Client: A methionine sits among prolines and acidic residues at this site on my target, calpastatin from Pseudomonadota.

The target sequence is: MHDTYNLSRFVEAQRPVFSSVMDELRAGRKTSHWMWFIFPQLEGLGRSGMAARFAISGLAEARAYLQHAVLGPRLEACVTTVLQHHDMSARQIFGSPDDLKFRSCLTLFMTAQPESALYPQALDQFYSGEPDSRTLLLLEG

The starting minibinder is: SREFREKFMRLYSLAMYLIRYQVEKFRRFVENYRSGGSSSSGSRSGRRRFRRALRRFKRRVARLQRSFARLMQRLAERFRRQ

The two are predicted to dock like this:
């Protein structure tokens, strides 16, 4: 009833794998397929069925995601864990093209929650402080 | 139009937020450098470390300014075609 954006799709996708996701992020090496529902992107960036299923429709959904009792804390934990790898690039952690998806995710949620320093911190550490311009342009229509 | 102005101001506010993040980060570096951080201020290695940090700061601010100028230009072009 109150799940306007069907955010339960993320909760259900994460449920069987989230512990493994955290293990991979702590190790600094993504080795399995979970990018779409752990670090979501704005709609319009991906072309696969998985990309479409887990696309975030806009800032209202991104804000709801961050306010979600399970999903918000999980995203923060994931980004905080990635930030511990001070000596690695995003390409080393995520591979190509998932490193670009991480940048897009950080940009979306930075825009959704500008009072949080977490997302600009990650952009600074991994992307020279530069957000993903494709995401920003799509958000403005 | 009001729609254009709102979107423009959102991008502008985001640009200023990111530039302030870089300014604050560099300000903390300067404070630590002057209070005797990992190298004595005024030493050869300390001066090199300071110069590198200053160059990095300037480059990041310049990149942000250019990136957002391009985004704002693209936004303006989009609204001109409406």
């Amino acid at each position: 009833m109150h799940d306007t954006y069907n955010l339960s799709r993320f909760v259900e996708a994460q449920r069987p794998v989230f512990s493994s996701v955290m293990d991979e992020l702590r190790a600094g090496r993504k080795t399995s397929h979970w990018m779409w529902f752990i670090f979501p992107q704005l709609e319009g960036l991906g072309r696969s069925g998985m990309a479409a299923r887990f696309a975030i429709s806009g800032l209202a959904e991104a804000r709801a995601y961050l306010q979600h009792a399970v999903l918000g804390p999980r995203l923060e934990a994931c980004v905080t864990t990635v930030l511990q790898h001070h000596d690695m690039s995003a390409r080393q952690i995520f591979g190509s093209p998932d490193d670009l998806k991480f940048r897009s995710c950080l940009t979306l949620f930075m825009t959704a929650q500008p009072e949080s320093a977490l997302y600009p911190q990650a952009l600074d550490q991994f992307y020279s402080g530069e957000p993903d311009s494709r995401t920003l342009l799509l958000l403005e229509g | 139009s009001r729609e254009f102005r709102e979107k423009f101001m959102r991008l502008y506010s985001l640009a200023m937020y990111l530039i302030r993040y870089q300014v604050e980060k560099f300000r903390r570096f300067v404070e630590n450098y002057r209070s005797g951080g990992s190298s004595s201020s005024g030493s050869r290695s300390g001066r090199r470390r300071f110069r590198r940090a200053l160059r990095r700061f300037k480059r990041r601010v310049a990149r942000l300014q250019r990136s957002f100028a391009r985004l704002m230009q693209r936004l303006a072009e989009r609204f001109r075609r409406q």

What holds them together?

Consultant: Every structure and binding effect here is computed, not measured. The binder has 82 residues, so any number above 100 belongs to the target. Binder helix 1 lies across Met110, Pro120, Asp124 and Glu140, while helix 3 meets Pro131, Leu136 and Leu137. Each candidate is compared with its parent, the best design so far.

Client: What would you expect from K7S with R60K?

Consultant: Expect stronger binding, probably. On helix 1, Ser7 hydrogen-bonds to the Glu140 side chain, whereas lysine reached its backbone. On helix 3, Lys60 keeps arginine's salt bridge to Asp124, and Leu71 gains contact with Leu137. Neither edit can be credited alone. This candidate becomes the parent.

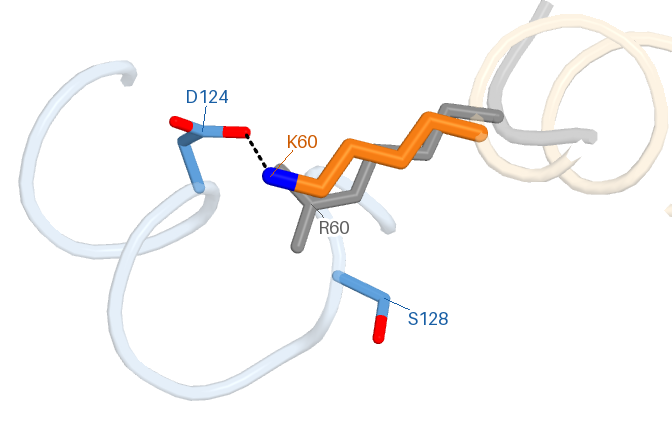
R60K beside target Asp124 and Ser128, with the old side chain gray, the new one orange and the target blue. Only one of the repeated predictions is pictured each time, with dashes for its possible hydrogen bonds; the discussion ignores those that don't recur across predictions.

Client: What do Y21D and Q22Y do to the complex?

Consultant: They weaken it greatly in the prediction, leaving no reliable pose. In the parent, Tyr21 rests on Pro120, Gln121 and Asp124, and Gln22 hydrogen-bonds to Asp124. Replacing a ring with an acid beside that aspartate plausibly costs packing and adds repulsion.

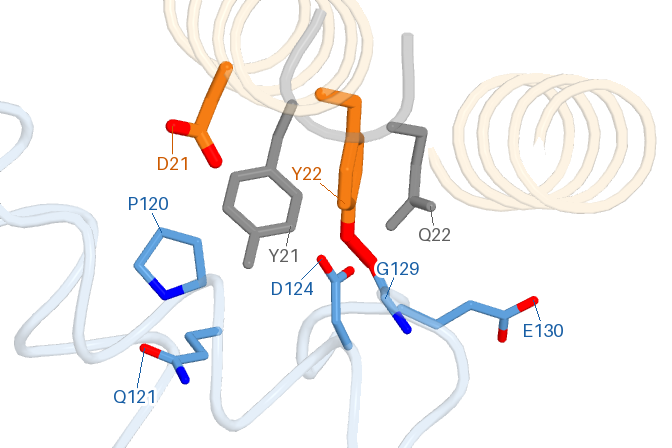
Y21D and Q22Y near target Pro120, Gln121 and Asp124.

Client: Do L11A and F68W leave the target bound more firmly?

Consultant: No, far less firmly, as modelled, with no trustworthy placement. Alanine shortens the side chain lying against Glu140, while tryptophan may be too bulky where Phe68 fits against Pro131 and Leu136.

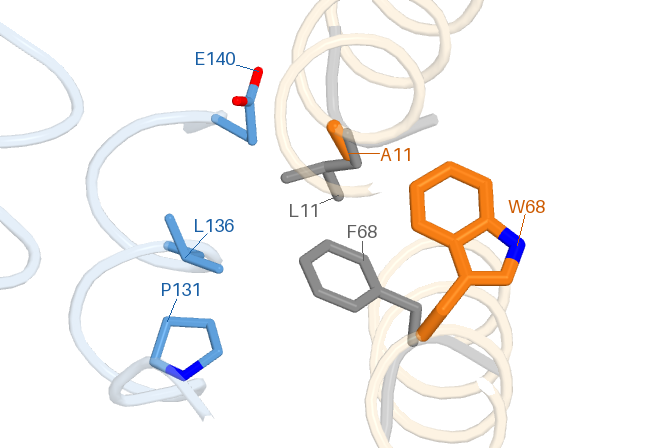
L11A and F68W with target Pro131, Leu136 and Glu140.

Client: What would you expect from L18I, K25N, K60N and L64Q?

Consultant: Expect weaker binding, likely. Ile18 still meets Met110 and Pro131, and position 64 remains marginal. But both lysine salt bridges to Asp124 disappear, with only Asn60 offering a hydrogen bond instead, and Phe68 loses Pro131 and Leu136. Lost charge pairing and packing could both matter.

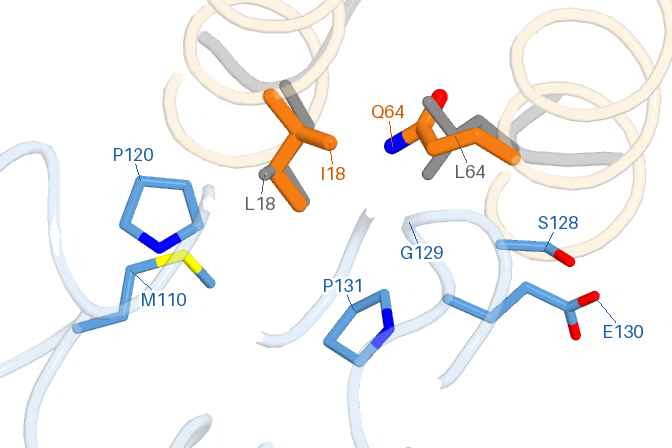
L18I and L64Q near target Met110, Glu130 and Pro131.

Client: What do R10H, L11Q, L18E and Q22E do?

Consultant: They sharply weaken predicted binding, and the pose is uncertain. The arginine paired with Glu140 goes, as does the leucine beside it. Glutamates replace Leu18, on nonpolar Met110 and Pro131, and Gln22, beside Asp124. An already acidic surface probably disfavors both.

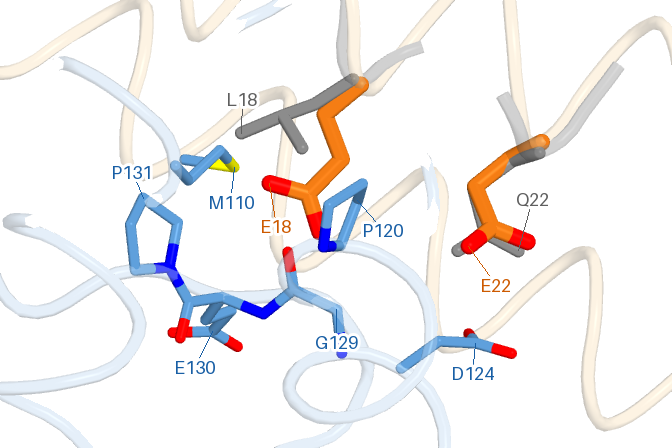
L18E and Q22E laid onto the parent's pose, near target Met110, Asp124 and Pro131.

Client: Is the target held more firmly with S7P and L14F?

Consultant: No, less firmly, the model says. Pro7 loses the hydrogen bond to Glu140 and may disturb helix 1. Phe14 adds Thr111 and Pro131 to leucine's contacts with Met110 and Leu136, yet that wider reach brings no net gain.

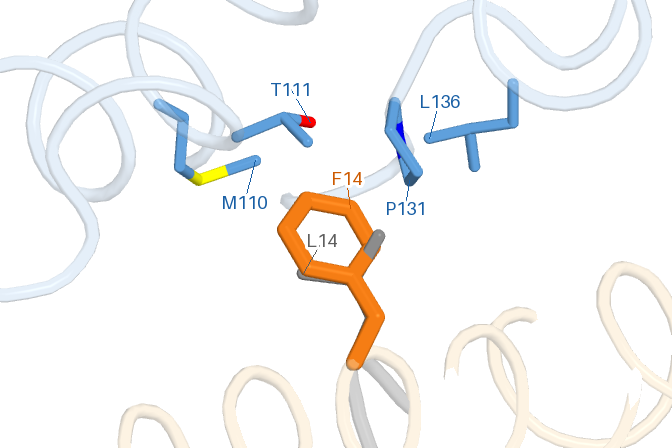
L14F among target Met110, Thr111, Pro131 and Leu136.

Client: What would you expect from L14I, Y17R, Y21F and S67Q?

Consultant: Expect stronger binding, probably. Tyr17 hydrogen-bonded to the backbone of Pro114 and Ser116; Arg17 does so too and adds Met110 and Gln113. Arginine's spread of donors suits such backbone carbonyls. Gln67 reaches farther than serine, hydrogen-bonding to Ser133 and the Pro131 backbone. Phe21 preserves the ring's packing, while Ile14 only grazes the target. The new hydrogen bonds may explain the gain, though no edit is isolated. All four carry forward in the new parent.

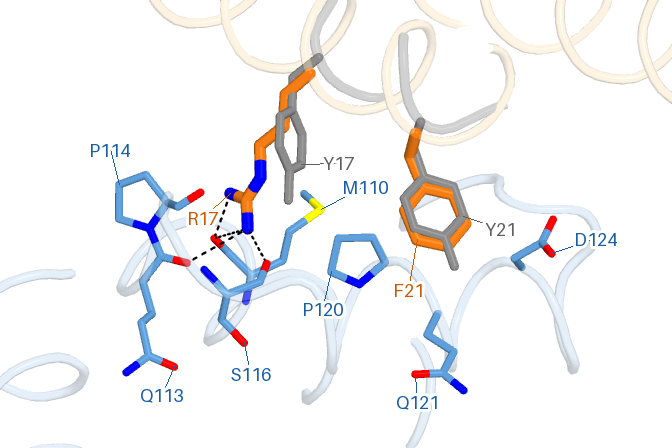
Y17R and Y21F with target Met110, Gln113, Pro114, Ser116, Pro120 and Asp124.

Client: What do R10V, F21P, Q22E and R78Q do?

Consultant: They weaken the modelled complex severely, and no dependable pose emerges. Valine cannot pair with Glu140, proline removes the ring on Pro120 and may kink helix 1, and glutamate puts an acid near Asp124. The arginine reaching the Leu137 backbone also goes.

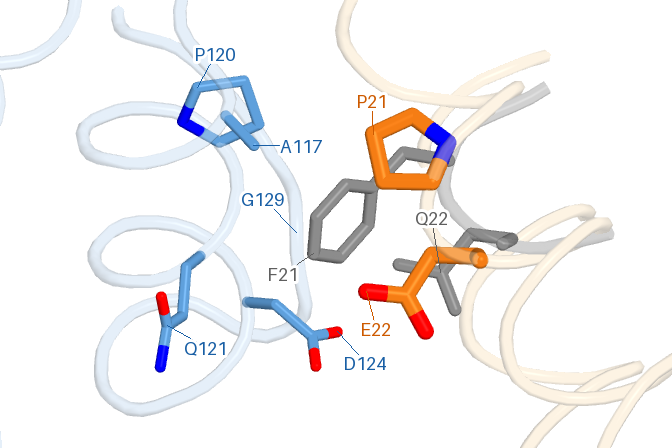
F21P and Q22E laid onto the parent's pose, near target Pro120, Gln121 and Asp124.

Client: Do L18Q and R63Q give a firmer hold?

Consultant: No, a looser one is predicted. Gln18 gains a hydrogen bond to the Gly129 backbone but loses Pro120, and Arg17 lets go of Met110 and Gln113. Gln63 still touches Glu130. A polar side chain may suit the nonpolar patch under position 18 poorly.

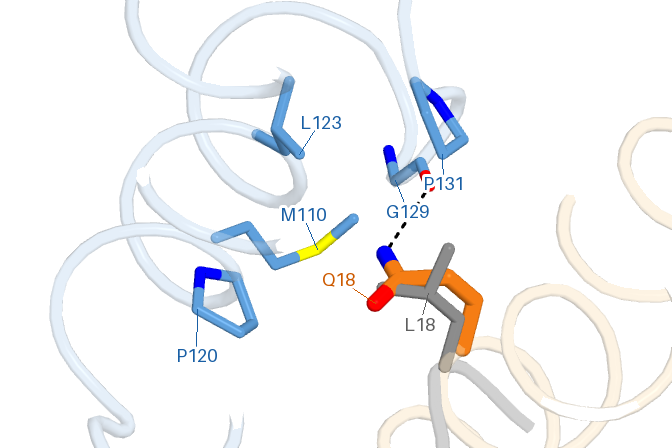
L18Q among target Met110, Pro120, Gly129 and Pro131.

Client: What would you expect from I14N, Q22R, K60M and F68K?

Consultant: Expect much weaker binding, with no credible pose. Asparagine puts a polar group near Met110, both Gln22 and Lys60 are replaced beside Asp124, and lysine brings charge where Phe68 covered Pro131 and Leu136. Any of these could contribute.

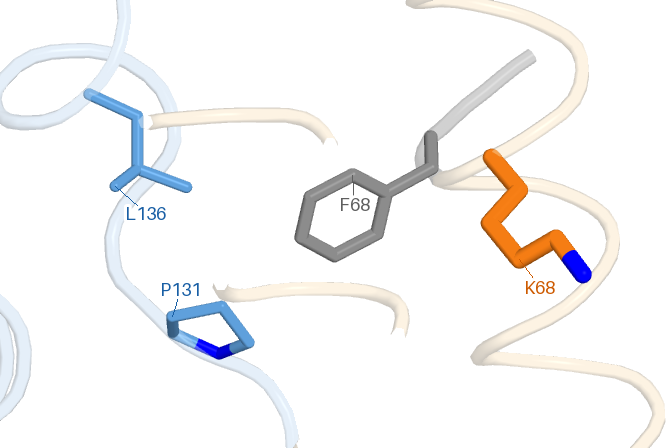
F68K laid onto the parent's pose, beside target Pro131 and Leu136.

Client: What do R10K, L18M, F68W and L71R do?

Consultant: They greatly weaken the computed complex. Lys10 bonds to the Leu139 backbone instead of pairing with Glu140, Trp68 finds no lasting contact, and Arg17 loses its hydrogen bonds to Met110 and Gln113. Met18 spreads onto Leu123 and Gly129, and Arg71 hydrogen-bonds to Ser133, but these gains apparently cannot compensate.

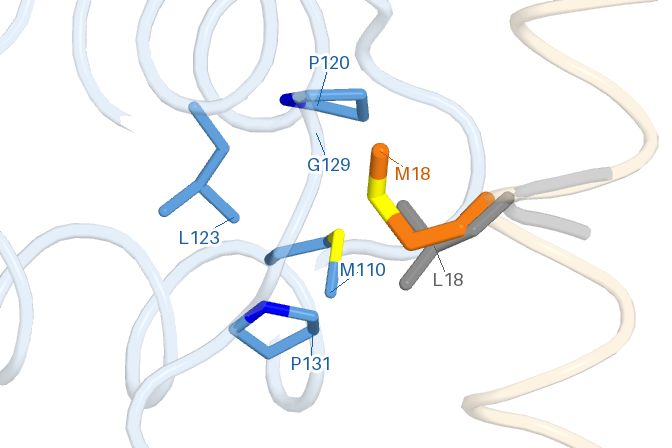
L18M among target Met110, Pro120, Leu123, Gly129 and Pro131.

Client: Do S7K and S13A tighten the hold?

Consultant: No, it is predicted to be about as firm. Lys7 returns to the Glu140 backbone, and position 13 makes no steady contact with either side chain. Position 7 seems to accept serine or lysine. The parent stays.

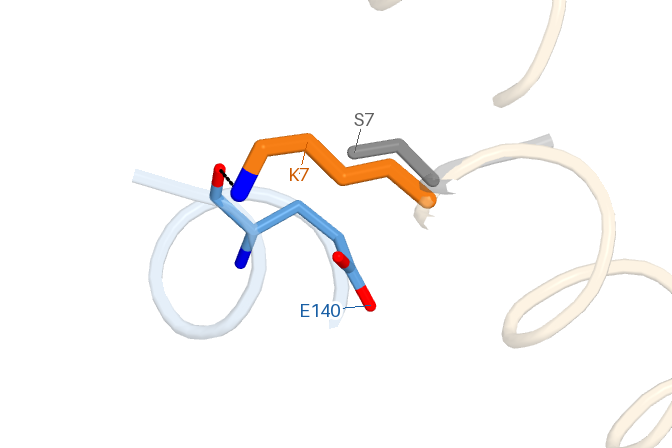
S7K beside target Glu140.

Client: What would you expect from R10K with Q22V?

Consultant: Expect far weaker binding, and no settled pose. Valine cannot supply Gln22's hydrogen bond to Asp124. Lysine keeps the charge at position 10, but it missed the Glu140 salt bridge in the earlier candidate, so arginine's reach and shape may matter.

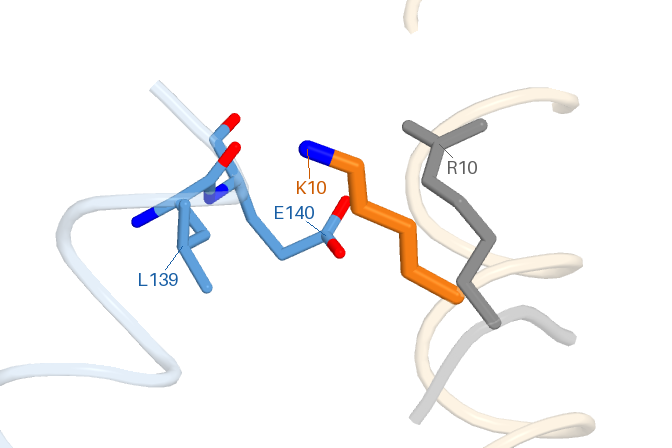
R10K laid onto the parent's pose, near target Leu139 and Glu140.

Client: What do L71V and R78W do?

Consultant: Nothing notable to predicted binding. Val71 keeps Ser133 and trades Leu136 for Leu137, while Leu11 and Ile14 settle against Leu136. Trp78 rests on Gly141 in place of arginine's bond to the Leu137 backbone. These exchanges may balance, and neither edit is kept.

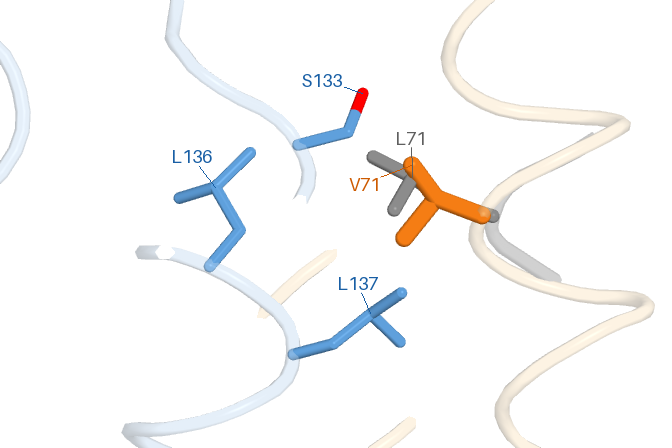
L71V near target Ser133, Leu136 and Leu137.

Client: Is the target bound more firmly with R10E, L18R, R63L and Q67K?

Consultant: No, much less firmly in the model, which cannot place the binder with confidence. Glu10 would face the like charge of Glu140, and Arg18 would bring charge onto Met110 and the neighboring prolines. Arg63 no longer lies by Glu130, and lysine may not reproduce Gln67's hydrogen bonds.

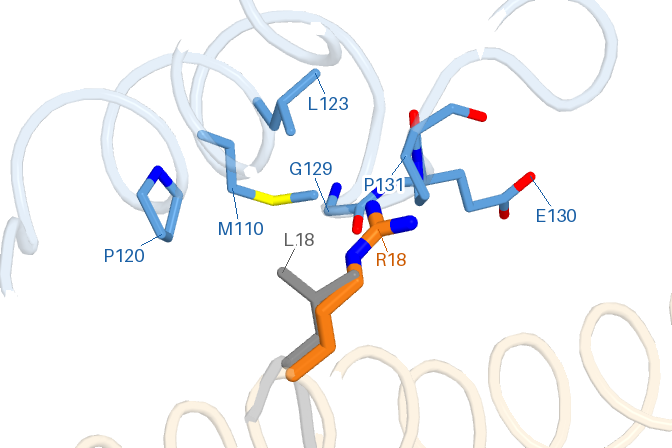
L18R laid onto the parent's pose, among target Met110, Pro120 and Pro131.

Client: What would you expect from L18Y, F21I, Q67E and L71A?

Consultant: Expect a large loss of binding, with the pose unresolved. Tyrosine may crowd Leu18's niche, isoleucine lacks the flat face that covered Pro120, glutamate cannot donate Gln67's bond to the Pro131 backbone, and alanine offers Leu136 little surface.

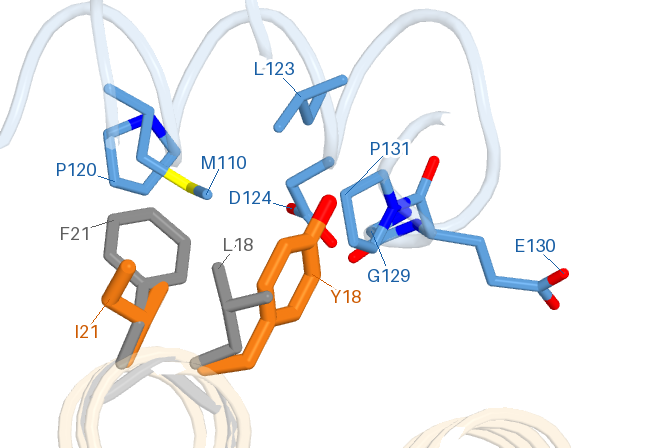
L18Y and F21I laid onto the parent's pose, near target Met110, Pro120, Asp124 and Pro131.

Client: What do R17K and R63N do?

Consultant: Nothing notable, by the prediction. Lys17 loses arginine's backbone hydrogen bonds and keeps only Pro114 contact, while Asn63 gains a hydrogen bond to Glu130. The contacts do not readily explain so little change, which cautions against treating Arg17 as essential. The parent stays.

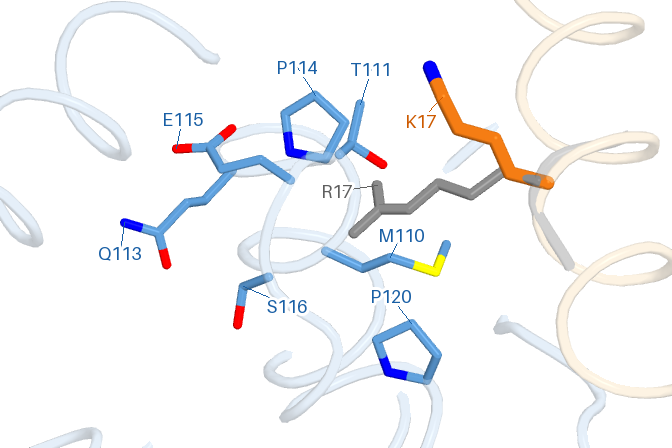
R17K near target Met110, Gln113, Pro114 and Ser116.

Client: Which design comes out best?

Consultant: The one carrying K7S, L14I, Y17R, Y21F, R60K and S67Q. It is predicted to bind better than the start, with a confidently modelled interface.

Its sequence is: SREFRESFMRLYSIAMRLIRFQVEKFRRFVENYRSGGSSSSGSRSGRRRFRRALRRFKRKVARLQRQFARLMQRLAERFRRQ

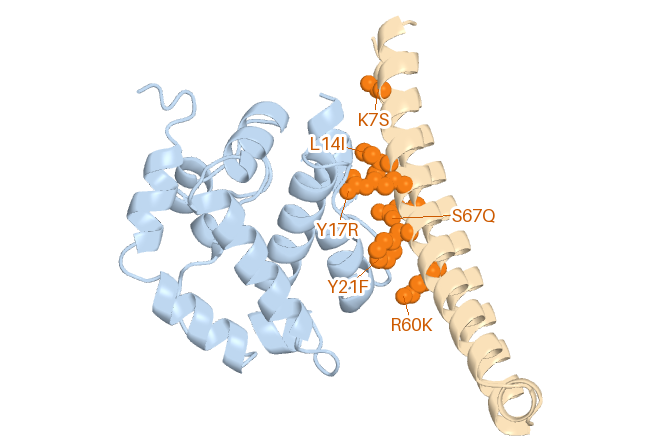
The final complex, with the target pale blue, the binder pale orange and side chains that differ from the start as orange spheres.

Client: So what does this target want from a binder?

Consultant: The predictions favor a nonpolar center with polar partners around it, though grouped edits make each assignment an inference. The center is leucine at binder position 18 against Met110, Pro120 and Pro131, an aromatic ring at 21 over Pro120, and phenylalanine at 68 against Pro131 and Leu136. Around it, they favor Arg10 and Leu11 at Glu140, and Gln22, Lys25 and Lys60 at Asp124. Gln67 and Arg17 supply backbone hydrogen bonds, although lysine at 17 appears tolerable, and positions 7, 13, 63, 71 and 78 allow some variation.

They disfavor acids facing Asp124 or Glu140, charged or polar groups in the center, tryptophan at 68 and proline in helix 1. Every candidate that replaces Arg10, Leu18, Gln22 or Phe68 is predicted to bind more weakly, so those are the residues to preserve first.